Biochemist: The target is the protein archease, with this sequence: MPYRLLDHTADLAIEVEAEDLEGLFVEAARAMFNEIVGDLGSVRPAEERKFELREDTLEDLLVSWLSELLFLFDVEKMLFSEFEVEIEDGTLRGRARGEKYDRERHELRTGIKSVTYHMLEIRRSEDRYKVTVVFDI

The starting minibinder has this sequence: SLEFYQLMRELVVIFANGGDEEEAREVVEEIWRRFGDSITEEDLKKFYRRYEKYLKMDEKEFLEFLERAR

A model of the two together, with the target as the first chain:
Amino acid sequence: MPYRLLDHTADLAIEVEAEDLEGLFVEAARAMFNEIVGDLGSVRPAEERKFELREDTLEDLLVSWLSELLFLFDVEKMLFSEFEVEIEDGTLRGRARGEKYDRERHELRTGIKSVTYHMLEIRRSEDRYKVTVVFDI
Amino acid sequence: SLEFYQLMRELVVIFANGGDEEEAREVVEEIWRRFGDSITEEDLKKFYRRYEKYLKMDEKEFLEFLERAR
């Protein structure tokens, strides 16, 4: 499922949609890293990281998910290209696969500072979930 | 709260990437300013144990730095 880059002058905003919540969280992660590295196809899914996160709302859970991934990029230099998410009763169990940043193979595109709560609302319309995520850059 | 954890993780990112004491001090000052009334020593120890491999200091050094920048 594609995402759209929204025009937001001070920040980076993405809009993603999917047929279920797990897909929405996967697409949000894919979109975030596609903005970080520009060509997600350049990231080999060689190393895996696992996540277990619990939050009171779906929006908090989404921020937590994206923030953990961004944190691993910032401290371990991990770029991720494959994602799996299961959500049950406010608990997310996730997996992400990727590799350490390699300046000879990867060209970083956008420096994301943080995931924000600005305009954050997961909406369901008909058979689709949608969300806009705004990042500080 | 998530905002507290985001700021605390920003602190971790600074040390993990070789940031200087001045840069970390500003983040610590923000943490104390916004959350100082709700932070317990056990909260800080729990945070340290979770992220210790990135901090490059022992628990005592970490807690002492946080207090000096308060």

Structural biologist: All the structures and binding effects here come from computation, not measurement.

Biochemist: The first mutant changes the binder's L to V at position 2, E to P at 3 and L to V at 66. L2 rests against target D60 and Y117, while the other two have no steady contact. How does the interaction change?

Structural biologist: It is predicted to be enhanced, so this mutant becomes the reference. V2 keeps those neighbours and adds target E55 and V63, and P3 lies against Y117. V66 stays off the target. A compact, branched side chain may seat the start of helix 1 better, though no replacement can be credited alone.

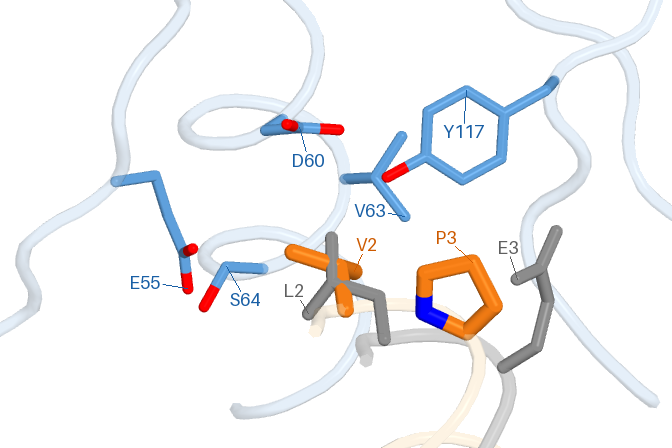
L to V at 2 and E to P at 3 near target E55, D60, V63 and Y117, with old side chains gray, new ones orange and target residues blue. Dashes in these pictures mark polar contacts in a single prediction; the description keeps to bonds found in a majority of the models.

Biochemist: Now V to A at position 2, P to A at 3 and Y to M at 5. V2 and P3 share target Y117, and Y5 has no lasting contact. What's the verdict?

Structural biologist: Unfavorable, with weaker predicted binding. A2 loses target E55 and V63, A3 only grazes Y117, and M5 makes no contact. Alanine is probably too small to cover this patch.

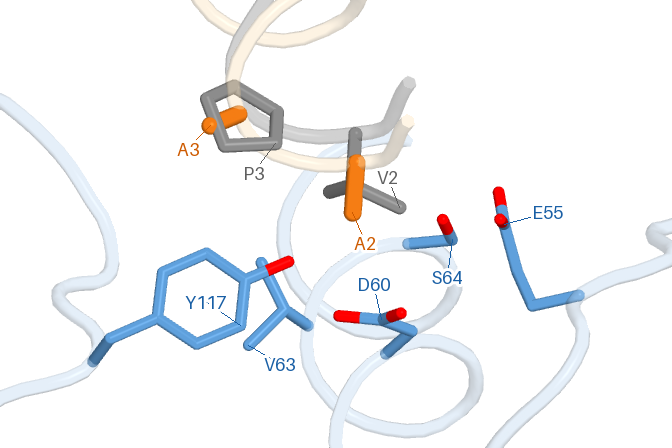
V to A at 2 and P to A at 3, beside target E55, D60, V63 and Y117.

Biochemist: Take Q to V at position 6, V to W at 13 and R to G at 50. Q6 hydrogen-bonds to target S67 and the V115 backbone, V13 touches F71, D74 and V75, and R50 forms a salt bridge with E68. Does this improve or spoil binding?

Structural biologist: It spoils predicted binding badly, leaving no reliable placement on the target. Valine cannot make the glutamine's bonds, glycine has no charge, and tryptophan may crowd its site. Any of these could be responsible.

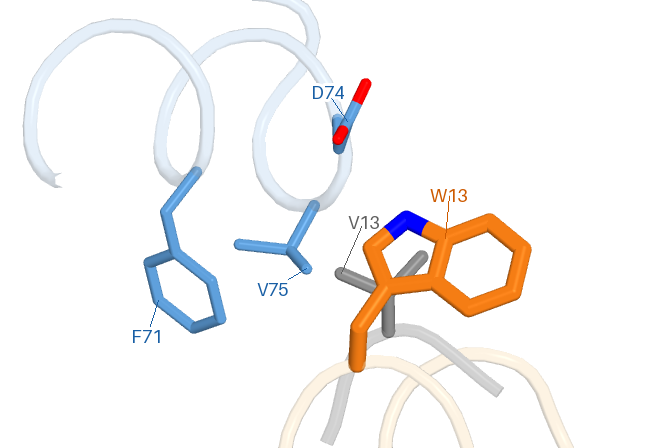
V to W at 13, with target F71, D74 and V75.

Biochemist: Next are Q to L at position 6, the hydrogen-bonding glutamine, and V to A at 12, which leans on target F71. True or false: this binds less tightly than the reference.

Structural biologist: True, in the prediction. L6 merely brushes target V63, S67 and V115, while A12 still reaches F71. Losing the amide's hydrogen bonds is a plausible cost, but the smaller residue at 12 may contribute.

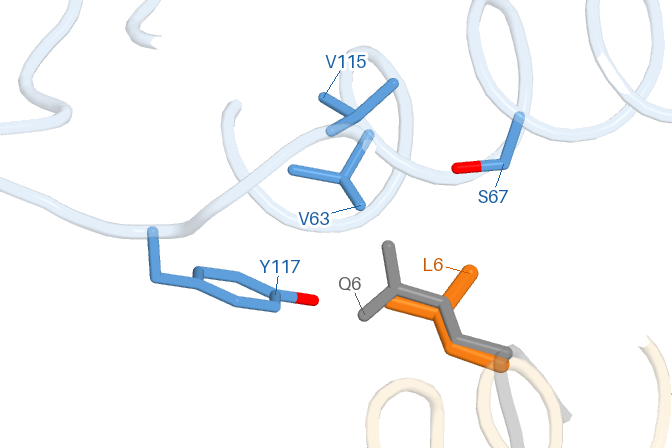
Q to L at 6, among target V63, S67, V115 and Y117.

Biochemist: What would you expect from P to E at position 3 and M to G at 8? P3 touches target Y117, and M8 has no stable partner.

Structural biologist: Probably no real change, so the reference stays. E3 also lies against Y117, and G8 remains out of contact. That suggests the contact doesn't require proline.

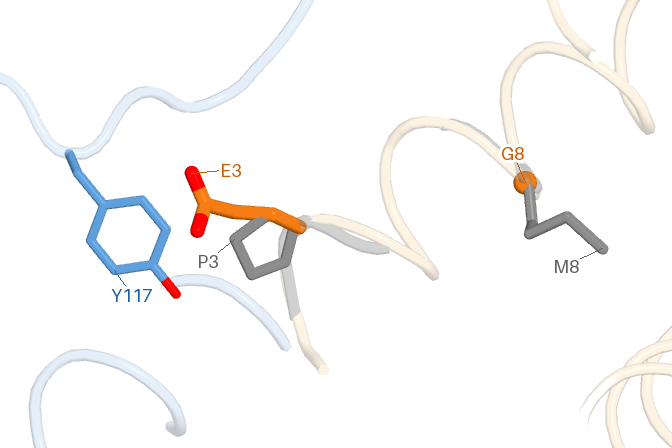
P to E at 3 and M to G at 8, with target Y117.

Biochemist: Consider A to N at position 16, R to I at 50 and Y to R at 54. A16 touches target V75 and R50 pairs with E68. Y54 lies against F71, V75 and E76, and hydrogen-bonds to E76. Would this strengthen the grip?

Structural biologist: No, the predicted grip is far weaker, with no dependable binding arrangement. Isoleucine cannot pair with a carboxylate, and arginine probably replaces the aromatic ring poorly on a hydrophobic patch. Their effects can't be separated from asparagine's.

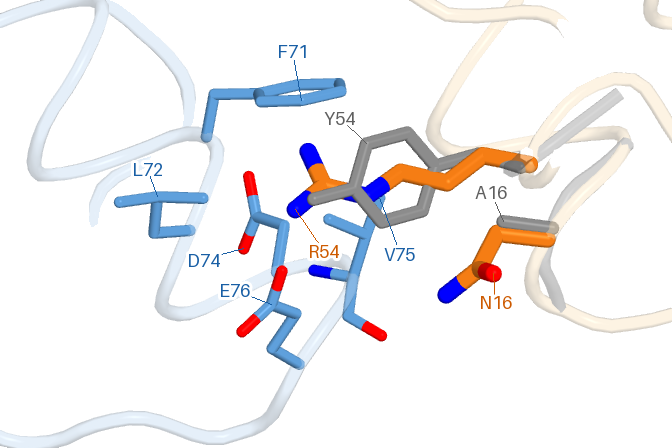
Y to R at 54 and A to N at 16, overlaid on the reference's pose near target F71, V75 and E76.

Biochemist: How is the interaction altered by P to E at position 3, V to I at 12 and A to F at 16? The old residues touch target Y117, F71 and V75, respectively.

Structural biologist: It is diminished in the model. Each new residue keeps its partner, but binder N17 loses its hydrogen bonds to target K77 and the D74 backbone. The added bulk at 12 or 16 may push that end of the helix out of position.

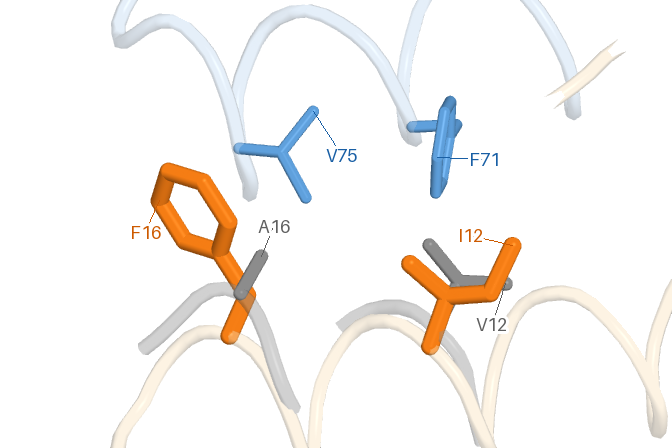
V to I at 12 and A to F at 16, beside target F71 and V75.

Biochemist: What's the verdict on Q to K at position 6, R to V at 9 and R to Y at 50? Q6 bonds to target S67 and V115, both arginines form salt bridges with E68, and R9 also rests on F71.

Structural biologist: Strongly unfavorable, and the prediction finds no trustworthy pose. Stripping both positive partners from target E68 is a likely cause, though lysine at 6 also cannot mimic an amide.

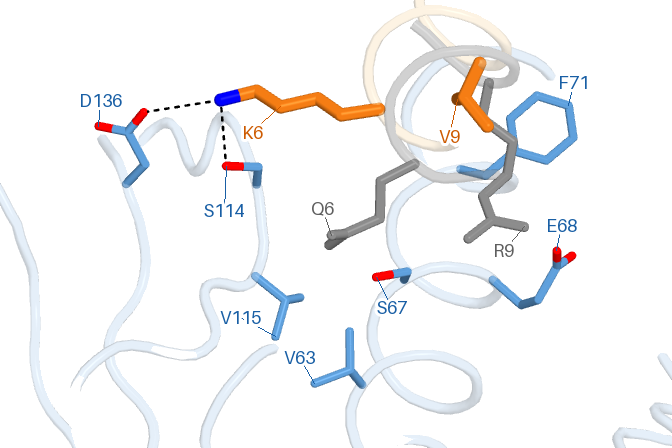
Q to K at 6 and R to V at 9, near target S67, E68, F71 and V115.

Biochemist: Now R to K at position 9, A to H at 16 and K to L at 53. R9 engages target E68 and F71, A16 touches V75, and K53 forms a salt bridge with E76. Is binding helped or harmed?

Structural biologist: Seemingly neither in the prediction, so these aren't kept. K9 preserves the arginine's contacts, while H16 touches V75 and hydrogen-bonds to its backbone. L53 loses the salt bridge, which is either dispensable or offset by the new bond.

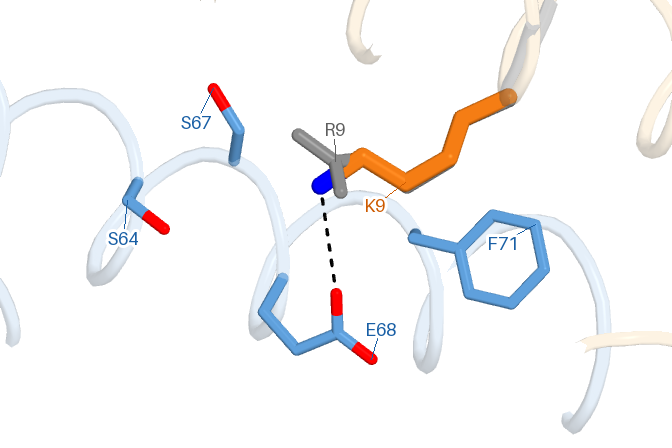
R to K at 9, with target S64, S67, E68 and F71.

Biochemist: Try F to L at position 15 and K to E at 60, neither in steady contact with the target. True or false: this binds less tightly than the reference.

Structural biologist: False. It is predicted to bind more tightly and becomes the reference. Neither new residue reaches the target, binder A16 eases off V75, and binder K53 loses its bridge to E76. The contacts don't explain the gain.

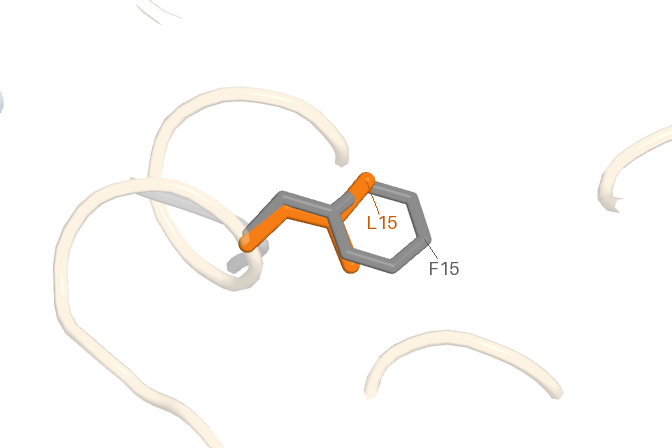
F to L at 15, with no target residue close enough to draw.

Biochemist: What do you expect from A to V at position 16, D to S at 20 and R to E at binder position 68? A16 now only skims target V75, and the others have no regular contact.

Structural biologist: Probably stronger binding, and this mutant is the new reference. V16 sits properly against V75, while the other two stay off the target. Valine may fill a small hydrophobic gap, though the distant charge changes could also matter.

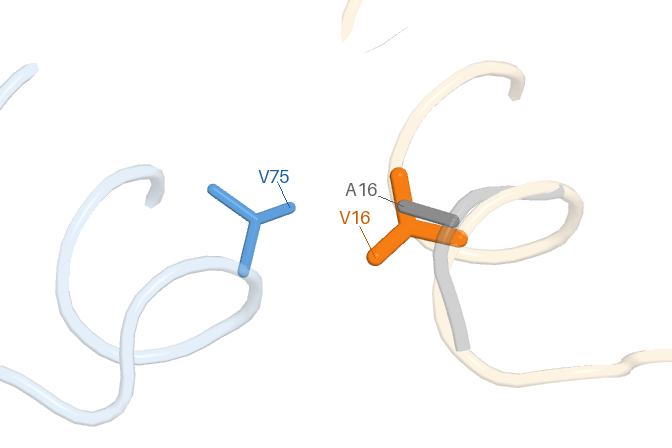
A to V at 16, beside target V75.

Biochemist: Would V to I at position 2, V to A at 12 and N to D at 17 tighten the grip? V2 nestles among target E55, D60, V63, S64 and Y117. V12 touches F71, and N17 bonds to K77 and the D74 backbone.

Structural biologist: No, the computed grip is much weaker, and no convincing pose emerges. Aspartate lacks asparagine's hydrogen-bond donor and would bring negative charge near target D74. The altered sizes at 2 and 12 may add to the damage.

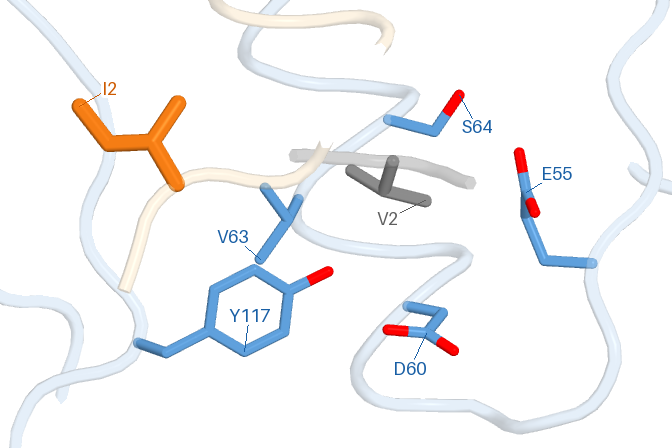
V to I at 2, overlaid on the reference's pose among target E55, D60, V63, S64 and Y117.

Biochemist: How does the interaction respond to R to N at position 9, V to A at 13 and V to T at 16? R9 engages target E68 and F71, V13 spans F71, D74 and V75, and V16 touches V75.

Structural biologist: It is predicted to be diminished. N9 keeps F71 but trades the salt bridge for a hydrogen bond, A13 retains only D74, and T16 still touches V75. Binder Y51 also loses a hydrogen bond to target E68. Reduced charge pairing and thinner hydrophobic cover probably share the blame.

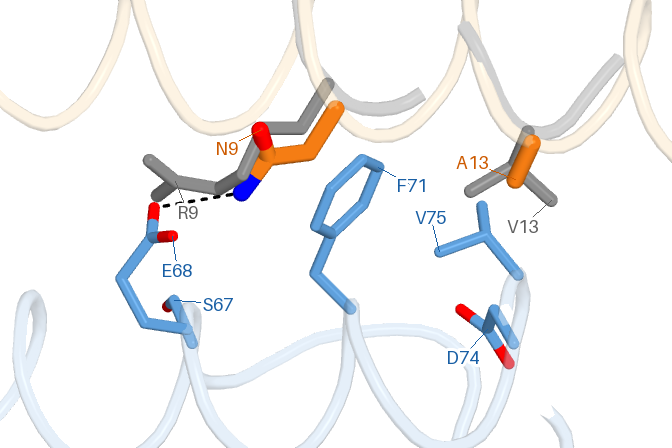
R to N at 9 and V to A at 13, near target E68, F71, D74 and V75.

Biochemist: Your verdict on Y to N at position 51 and K to N at 53? Y51 bonds to target E68 and lies against F71, and K53 again pairs with E76 in this reference.

Structural biologist: Unfavorable, with weaker binding expected. N51 hardly reaches F71, and N53 has no steady partner. Since earlier mutants tolerate losing the K53 bridge, the missing tyrosine is the likelier cause.

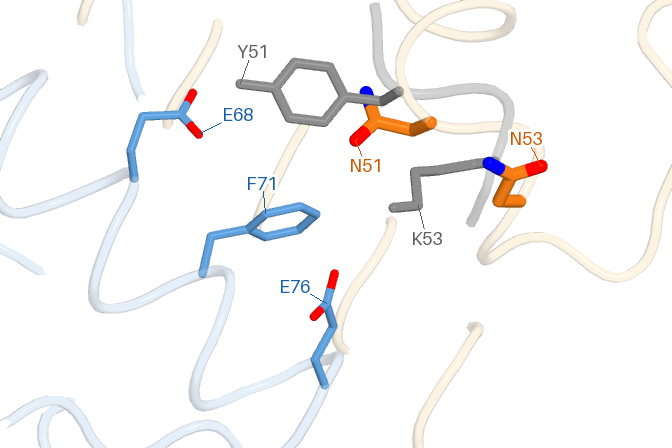
Y to N at 51 and K to N at 53, with target E68, F71 and E76.

Biochemist: Take Y to M at position 5, S to T at 38 and D to T at 58, all without lasting target contacts. Do they improve or spoil binding?

Structural biologist: They tend to spoil it in the model. The new residues also stay off the target, so the contacts offer no explanation.

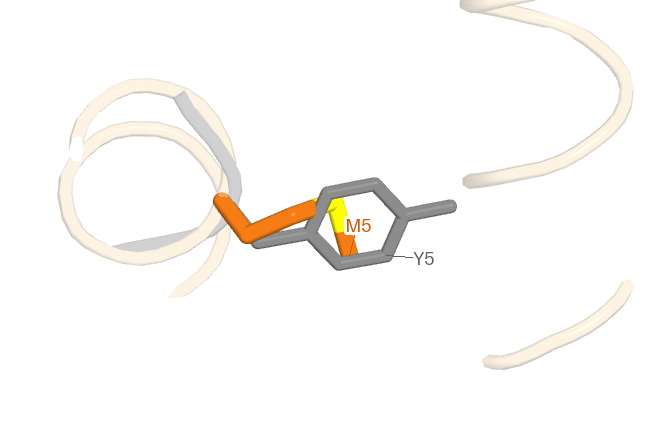
Y to M at 5, with no target residue near enough to show.

Biochemist: Now V to A at position 2 and N to H at 17. V2 occupies the patch around target V63 and Y117, and N17 bonds to D74 and K77. True or false: this binds less tightly than the reference.

Structural biologist: True, and the predicted loss is large. A2 touches target D60 and gains a backbone hydrogen bond to E55, but gives up V63, S64 and Y117. H17 keeps the D74 bond and loses K77, while binder Y51 settles against target E68. Both ends of helix 1 probably loosen together.

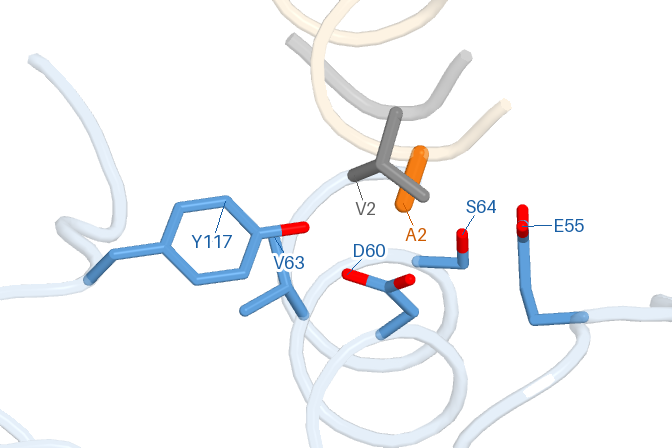
V to A at 2, among target E55, D60, V63, S64 and Y117.

Biochemist: What would you expect from V to A at position 2, in that same patch, with Y to E at 54? Y54 covers target F71 and V75 and bonds to E76.

Structural biologist: Probably much weaker binding. A2 keeps only target D60 and Y117. E54 touches V75 but loses F71 and sits close to E76, where like charges should repel. Binder N17 also loses K77, although R9 gains contact with S67.

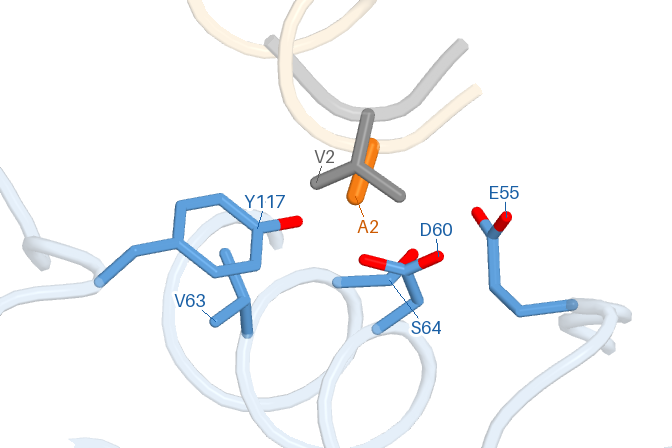
V to A at 2, with target E55, D60, V63, S64 and Y117.

Biochemist: Which design comes out best overall?

Structural biologist: The current reference, predicted to bind far better than the start, with a confidently modelled interface. It carries V2, P3, L15, V16, S20, E60, V66 and E68, and its sequence is: SVPFYQLMRELVVILVNGGSEEEAREVVEEIWRRFGDSITEEDLKKFYRRYEKYLKMDEEEFLEFVEEAR

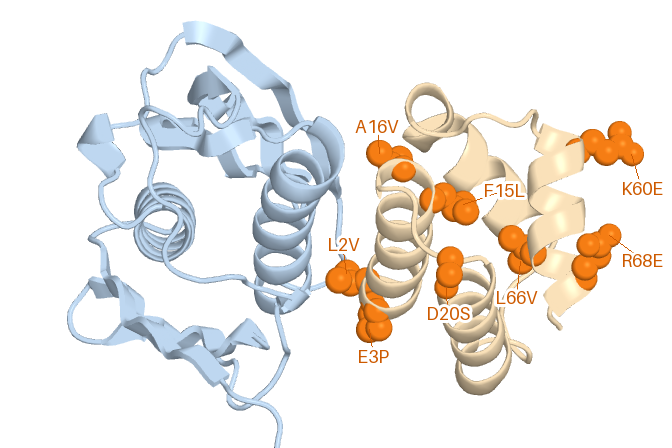
The whole final complex, with the target pale blue, the binder pale orange and side chains that differ from the start as orange spheres.

Biochemist: So what does this target want from a binder?

Structural biologist: The predictions favor hydrophobic cover over target F71 and V75, supplied by binder valines at 12, 13 and 16 and tyrosines at 51 and 54. They favor positive residues at 9 and 50 facing target E68, with lysine apparently acceptable at 9. Helix 1 does best with valine at 2 near target V63 and Y117, glutamine at 6 bonding to S67 and V115, and asparagine at 17 bonding to D74 and K77. Positions 3 and 53 look more forgiving.

Because the replacements come in groups, the warnings are inferences too. The predictions argue against alanine at 2, 12 or 13, large aromatics like tryptophan at 13 or phenylalanine at 16, and giving up the amides or interface tyrosines. They also disfavor removing the positive partners of target E68 or placing acidic side chains beside target D74 and E76.